The target was an antirestriction protein from Betaproteobacteria.

Target sequence: MTTNIITNTIVPESDRMAIVDRLFGLAYVLKLEPAVFSIAEALSEEYTGGFWEFHELTNGGFYVAPRFDTEFTLSCENGFQGKVSPDAFGITVCLYAYSELSFGEDRLAQVCAEHYHLLREYASQHPEAKLIYQAID

Starting minibinder sequence: VDDDDDDDEARSLMDRIMRFFFQNGGSFRSFLEWVMRNLDNNYDNDFLSEDEAERLKRIIKRLLQ

Structure prediction before any mutation:
């Protein structure tokens, strides 16, 4: 009948710890967040730090994206170069981070593999899906 | 020296913990208590060795005094 539309909610600052605790626990602090920041620095010269919004998806997915006024220029090792919104930048960075962390044999790897697929599902309906998929290919 | 190397590893992990706190805010005591509760759950933290977890617990217990 209708397709399952995945909706996106910005997590209020007061709820951030509860979401982190529920989804990742301490692994967010010690592994995922550092990977996200490192990948963001590697993929774009415009990234200079700053505040990242937490996004919760109705399929159970999660990602973070920088609160920024302008586009990011992605330069990926697969040869993709393109300009994306801050939201698409965050989705792309998180897909890279989840993929990188999914190669372990720990519980974090299983959690990241699941979150990779959940976020990839959301990315398929995103207005910038083509750019995101080219960046992660 | 072995003790110095172990302290460097725990400091690096502690730096990540502090970076998150500064970006997230809130009560420092409540945050450290949350970290302690998570460190006690070995099943969920198999990305950390038991040595790493114990060194972090030691540091955080001193901060909570």
């Amino acid at each position: 009948m209708t397709t399952n539309i995945i909706t996106n909610t910005i997590v209020p600052e007061s709820d951030r710890m509860a979401i982190v605790d529920r989804l990742f626990g301490l692994a967010y602090v010690l592994k995922l967040e550092p990977a996200v920041f490192s990948i963001a620095e590697a993929l774009s010269e415009e990234y200079t730090g700053g505040f990242w919004e937490f996004h919760e998806l109705t399929n159970g997915g999660f990602y973070v994206a920088p609160r920024f006024d302008t586009e990011f220029t992605l330069s990926c090792e697969n040869g993709f170069q393109g300009k994306v919104s801050p939201d698409a930048f965050g989705i792309t960075v998180c897909l890279y981070a989840y993929s990188e962390l999914s190669f372990g044999e720990d519980r974090l790897a299983q959690v990241c593999a699941e979150h990779y697929h959940l976020l990839r599902e959301y990315a398929s309906q995103h207005p910038e899906a083509k750019l995101i998929y080219q960046a992660i290919d | 020296v072995d003790d110095d190397d172990d302290d460097d590893e725990a400091r690096s992990l502690m730096d990540r913990i502090m970076r998150f706190f500064f970006q997230n805010g809130g009560s420092f005591r409540s945050f450290l208590e949350w970290v302690m509760r998570n460190l006690d759950n070995n099943y969920d933290n198999d990305f950390l060795s038991e040595d790493e977890a114990e060194r972090l617990k030691r540091i955080i217990k001193r901060l909570l005094q």

All structures and effects on binding described here were computed predictions, not measurements.

## Mutant 1: position 24

With tyrosine in place of the binder's Asn24, the target was predicted to be engaged less well than by the starting design, which served as the first reference. Asn24 had only grazed target Arg16. The tyrosine lay against target Arg16, Phe51 and Phe54, and binder Gln23 gained a hydrogen bond to the backbone of target Gly50. These added contacts did not explain the decline, and the replacement was dropped.

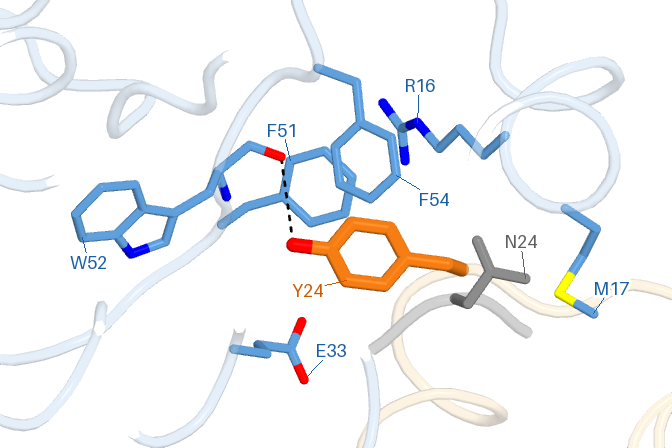
Tyrosine (orange) in place of Asn24 (gray), with target residues in blue, including Arg16, Phe51 and Phe54. The close-ups each come from a single predicted structure, whose polar contacts are dashed; the text counts only contacts that most of the models share.

## Mutant 2: position 34

Introducing tyrosine in place of Trp34 greatly decreased predicted affinity. From the binder's second helix, the tryptophan had covered target Met17, Val20, Asp21, Gly25, Leu26 and Val29 and hydrogen-bonded to Asp21. The mutant could not be placed reliably on the target. A smaller ring probably could not both span this patch and supply that bond, and Trp34 stayed.

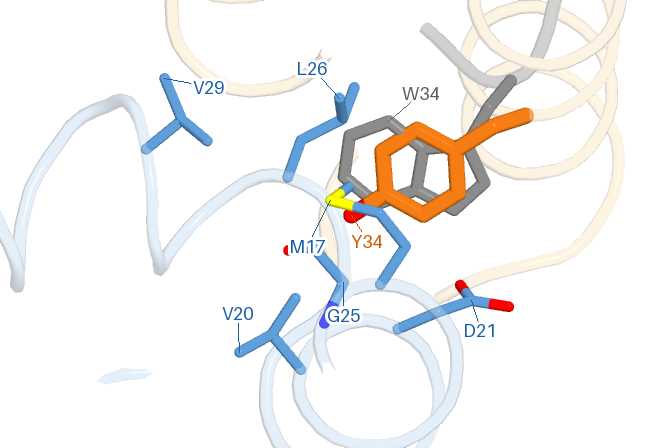
Tyrosine in place of Trp34, near target Met17, Asp21, Leu26 and Val29.

## Mutant 3: position 23

Glutamate in place of Gln23 sharply reduced modelled engagement relative to the reference and was discarded. The glutamine, on the first helix, had rested against target Phe37, whereas the mutant had no dependable bound arrangement. Repulsion from nearby target Glu33 was a plausible cause.

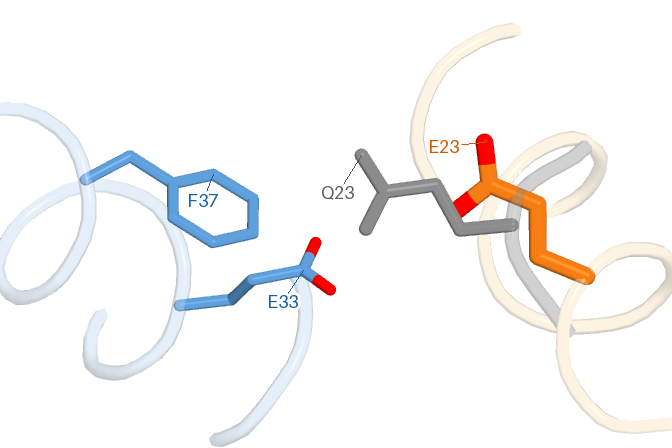
Glutamate in place of Gln23, with target Glu33 and Phe37.

## Mutant 4: position 27

Within the binder, glutamate in place of Ser27 increased predicted affinity. Neither side chain made lasting contact with the target from this loop position, so the contacts offered no explanation. The mutant became the reference, carrying Glu27 forward.

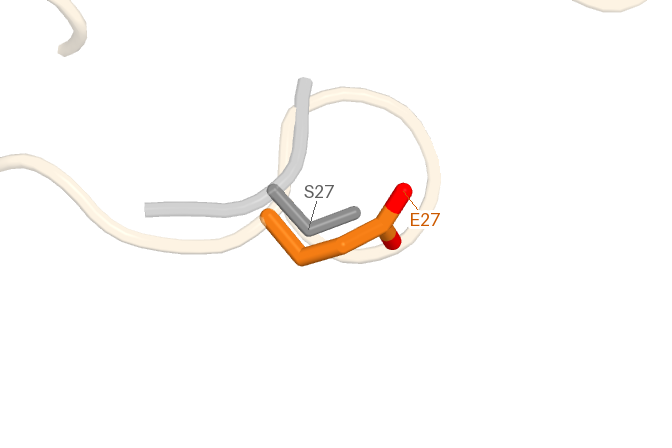
Glutamate in place of Ser27, with no target residue near enough to show.

## Mutant 5: position 47

The binder bearing isoleucine in place of Phe47 underperformed the reference in the predictions. The loop phenylalanine had lain across target Leu26, Ala27, Leu30 and Lys31. Isoleucine kept the last three and hydrogen-bonded to Lys31 through its own backbone, but lost Leu26. The ring's broader reach seemed to matter, and Phe47 was retained.

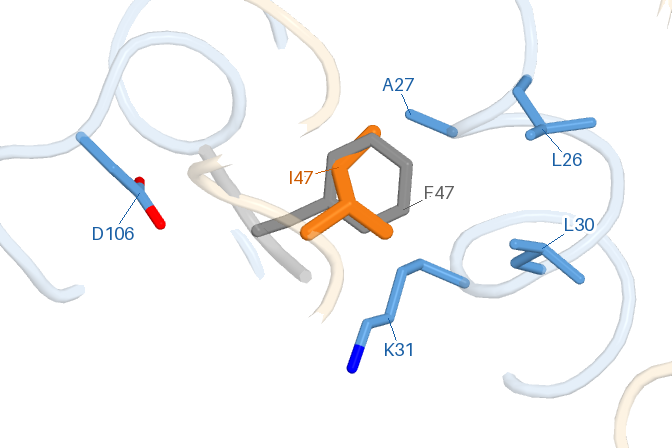
Isoleucine in place of Phe47, beside target Leu26, Ala27, Leu30 and Lys31.

## Mutant 6: positions 13 and 48

With glutamine in place of Leu13 and alanine in place of Leu48, computed engagement was far worse than for the reference. Both leucines had touched target Leu30. Glutamine still did, but the short alanine did not, and target Arg107 lost its packing with binder Tyr43 and its salt bridge with binder Asp44. Thinner hydrophobic cover may have loosened the loop, though neither replacement could be blamed alone. Both were dropped.

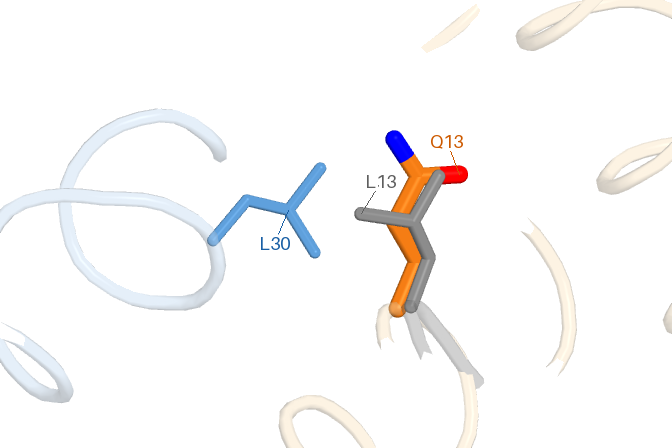
Glutamine in place of Leu13, with target Leu30.

## Mutant 7: position 23

Introducing arginine in place of Gln23 raised predicted affinity. In the reference, the glutamine had only brushed target Glu33, Phe37 and Phe51. Arginine formed a salt bridge with Glu33 and leaned on Phe37, while binder Phe20 and Asn24 also gained contacts with Glu33. Together with the earlier glutamate result, this suggested a preference for positive charge beside the target's carboxylate. Arg23 joined Glu27 in the new reference.

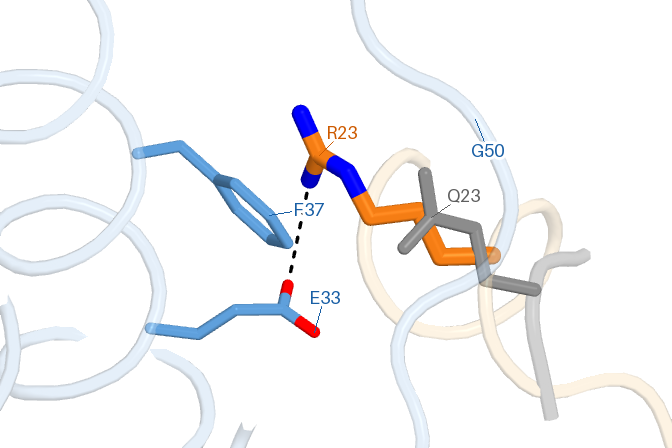
Arginine in place of Gln23, with target Glu33, Phe37 and Gly50.

## Mutant 8: positions 23 and 44

Proline in place of Arg23, together with tyrosine in place of Asp44, greatly reduced modelled engagement. Arg23 had paired with target Glu33, while Asp44 had only skimmed target Arg107. No reliable complex emerged for the mutant. Proline cannot make that salt bridge and tends to break helices, but its effect was not separated from the tyrosine's. The reference stood.

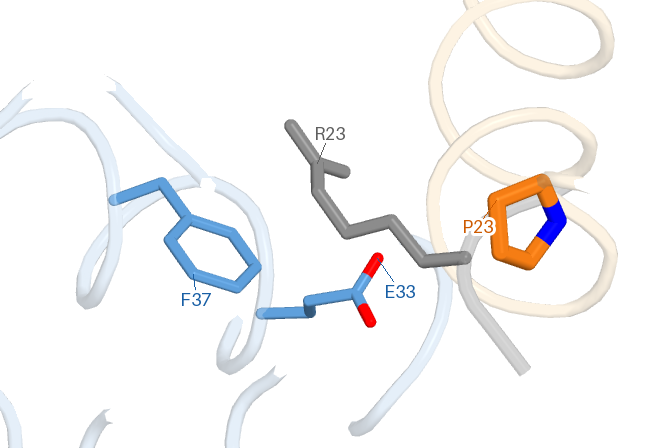
Proline in place of Arg23, overlaid on the earlier design's pose, with target Glu33 and Phe37.

## Mutant 9: positions 20 and 46

Within the binder, leucine in place of Phe20 and glutamate in place of Asp46 lowered predicted affinity steeply. Phe20 had sat among target Met17, Val20, Tyr28, Val29 and Glu33. Asp46 had touched target Asp106 and Arg107, hydrogen-bonding to the latter's backbone. Both replacements preserved chemical class, yet the mutant had no trustworthy placement, suggesting that shape mattered at one or both sites. Neither was kept.

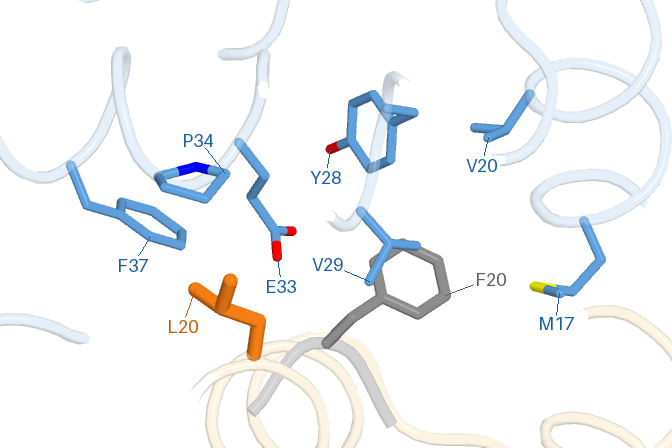
Leucine in place of Phe20, near target Met17, Val20, Tyr28, Val29 and Glu33.

## Mutant 10: position 24

The binder bearing tyrosine in place of Asn24, now alongside Arg23 and Glu27, was predicted to underperform the reference. Here the asparagine had hydrogen-bonded to target Arg16 and Glu33, whereas tyrosine merely rested on that arginine. Losing those bonds may have contributed, although tyrosine had also fared worse in the starting design, which lacked them. Asn24 stayed.

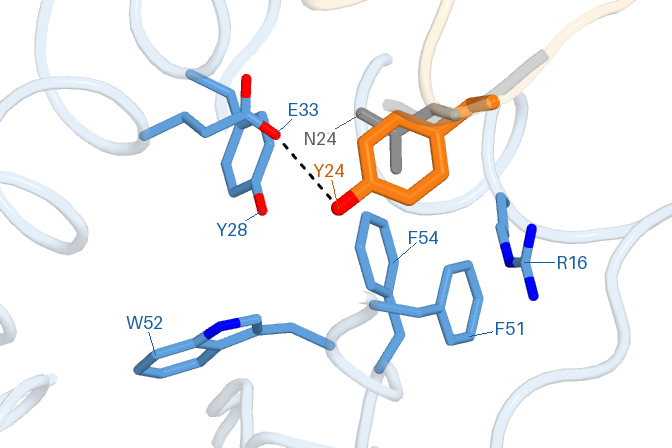
Tyrosine in place of Asn24, near target Arg16, Glu33, Phe51 and Phe54.

## Mutant 11: positions 46 and 47

With arginine in place of Asp46 and alanine in place of Phe47, the target was predicted to be engaged far less well. Arginine removed a like-charge pairing with target Asp106 but lost the hydrogen bond to the backbone of target Arg107, which also parted from binder Tyr43. Alanine gave up the ring's packing and scarcely reached target Lys31. Either replacement could have weakened the loop's hold, and both were discarded.

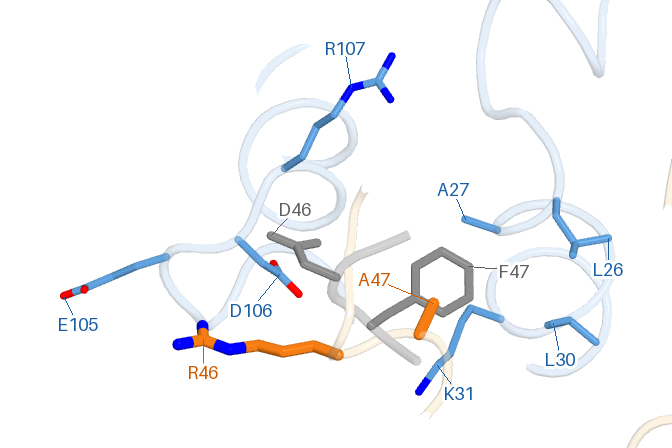
Arginine in place of Asp46 and alanine in place of Phe47, near target Leu30, Lys31, Asp106 and Arg107.

## Mutant 12: positions 26 and 38

Introducing leucine in place of Gly26 and glutamine in place of Asn38 increased computed affinity. The loop glycine had made no stable contact, but leucine reached the hydrophobic side chain of target Met17. Asn38 had touched target Leu26; the longer glutamine also hydrogen-bonded to that residue's backbone and met target Gly25. Some contacts with target Glu33 were lost. Either replacement might have driven the gain, and both entered the new reference.

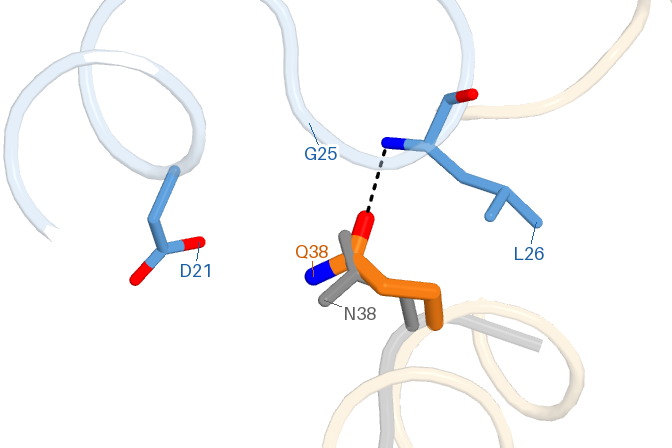
Glutamine in place of Asn38, with target Asp21, Gly25 and Leu26.

## Mutant 13: position 24

In this background, tyrosine in place of Asn24 gave modelled engagement comparable to the reference. It traded a hydrogen bond to target Arg16 for one to target Glu33, and packed against both residues and target Phe51 and Phe54. A larger footprint again brought no advantage, and the replacement was not adopted.

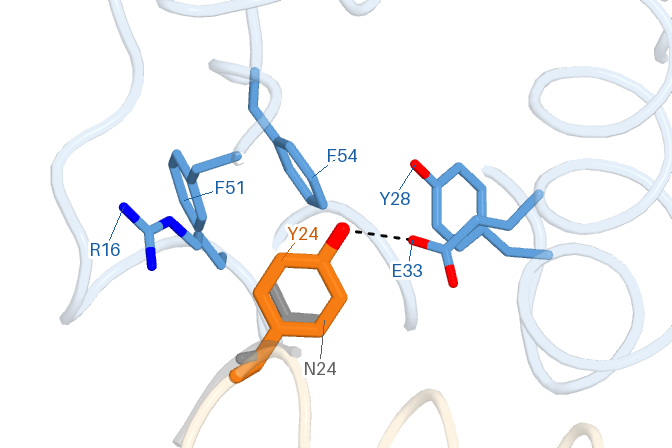
Tyrosine in place of Asn24, with target Arg16, Tyr28, Glu33, Phe51 and Phe54.

## Mutant 14: position 13

Within the binder, asparagine in place of Leu13 left predicted affinity about the same. Like leucine, it touched target Leu30, although binder Arg16 lost its hydrogen bond to that residue's backbone. This tolerance of a polar side chain hinted, without proof, that losing Leu48 had been the costlier part of mutant 6. The reference kept Leu13.

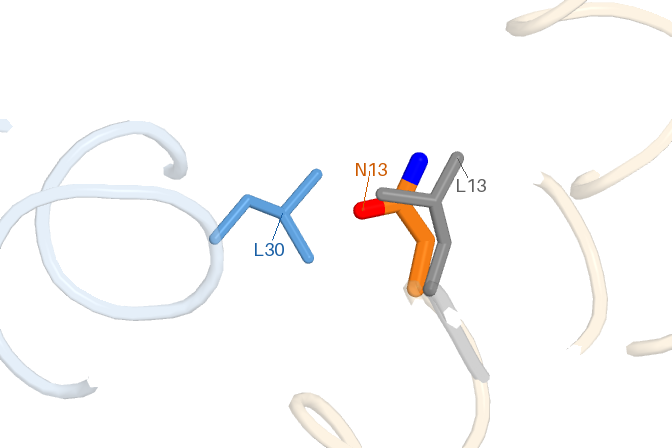
Asparagine in place of Leu13, with target Leu30.

## Mutant 15: position 20

The binder bearing histidine in place of Phe20 fell far below the reference in predicted binding. Histidine kept target Tyr28 and Val29 and hydrogen-bonded to target Glu33, but no longer reached target Met17 or Val20. Binder Trp34 and Gln38 also lost their hydrogen bonds to the target. This largely nonpolar patch appeared to need a larger, more hydrophobic ring, and Phe20 remained.

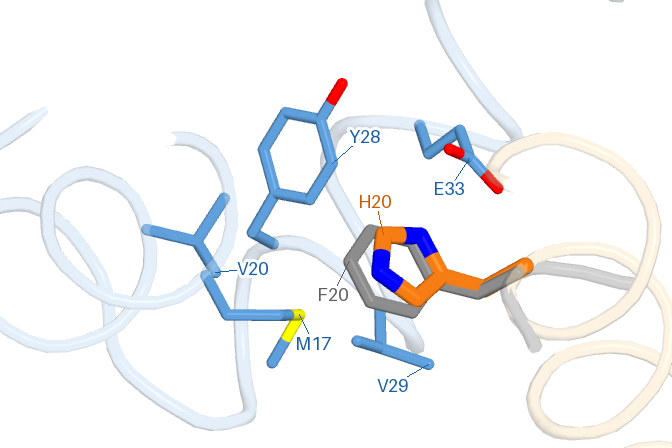
Histidine in place of Phe20, with target Met17, Val20, Tyr28, Val29 and Glu33.

## Mutant 16: positions 8 and 45

With arginine in place of Asp8 and valine in place of Asn45, the target was predicted to be engaged about as well as by the reference. Position 8 made no persistent contact in either form. Valine settled against target Leu26, which the asparagine had only grazed. Elsewhere, binder Asp44 gained a salt bridge to target Arg107, while binder Gln38 lost touch with target Gly25. Neither replacement was carried forward.

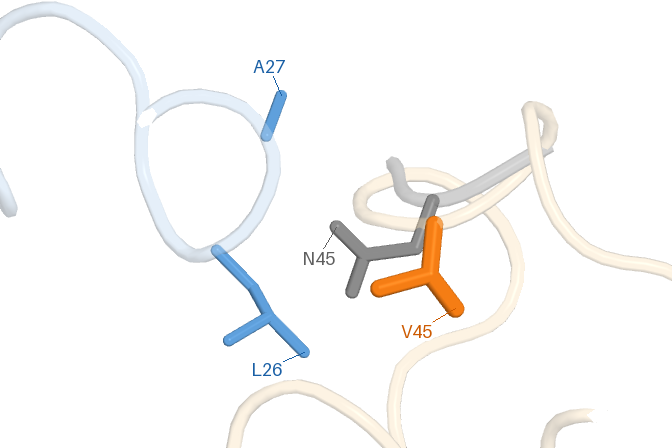
Valine in place of Asn45, with target Leu26 and Ala27.

## Mutant 17: position 47

Introducing proline in place of Phe47 decreased predicted affinity. The ring had contacted target Leu26, Ala27, Leu30, Lys31 and Asp106. Proline packed only against Ala27, with a hydrogen bond from its backbone to Lys31. As with isoleucine, that bond apparently could not make up for lost packing, and the reference stood.

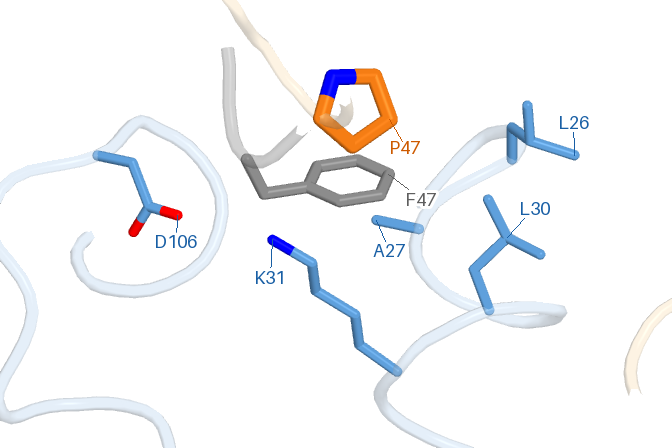
Proline in place of Phe47, with target Leu26, Ala27, Leu30, Lys31 and Asp106.

## Mutant 18: position 16

Leucine in place of the binder's Arg16 gave computed engagement comparable to the reference. It preserved the packing against target Leu30 and Pro34 but gave up the hydrogen bond to the Leu30 backbone, suggesting that this bond was dispensable. The replacement was not kept.

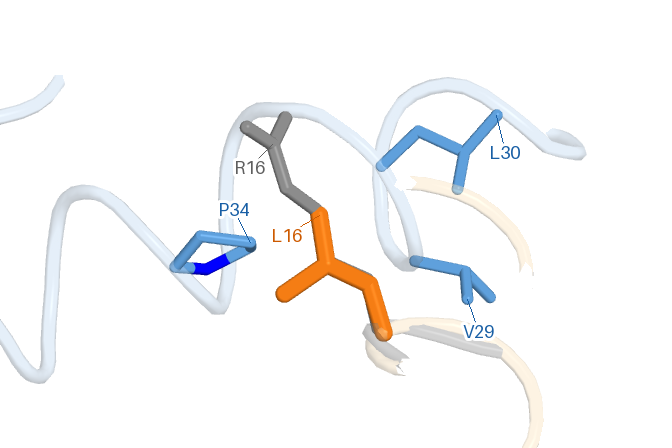
Leucine in place of binder Arg16, with target Val29, Leu30 and Pro34.

## The final design and its lessons

The best design was mutant 12, with arginine in place of Gln23, leucine in place of Gly26, glutamate in place of Ser27 and glutamine in place of Asn38. It was predicted to bind far better than the starting design, and its interface was modelled with confidence.

Final sequence: VDDDDDDDEARSLMDRIMRFFFRNGLEFRSFLEWVMRQLDNNYDNDFLSEDEAERLKRIIKRLLQ

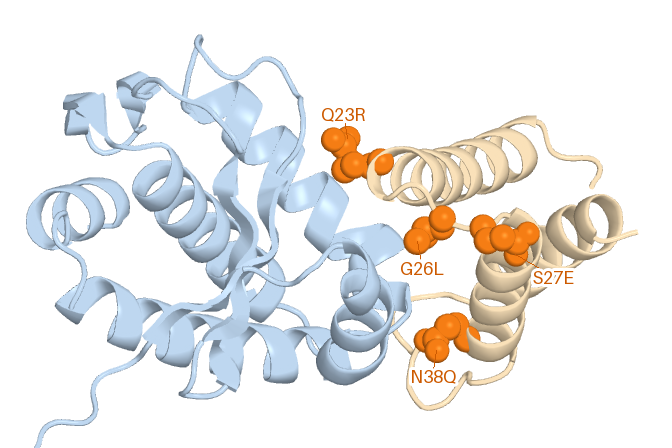
The final complex, with the target in pale blue, the binder in pale orange and the replaced side chains as orange spheres.

The predictions favored large aromatic side chains at binder positions 20, 34 and 47, covering the target's hydrophobic surface around Met17, Val20, Leu26, Val29 and Leu30. They favored arginine at position 23, opposite target Glu33, and the pair of leucine at 26 and glutamine at 38. Glutamate at 27 helped for no evident reason. Binder Asp46 and Leu48 seemed worth keeping, though each was changed only alongside another residue, while positions 13 and 16 tolerated single replacements that still touched target Leu30.

The predictions disfavored smaller or more polar side chains at the three aromatic positions and negative charge at position 23, and they never rewarded the extra bulk of tyrosine at position 24.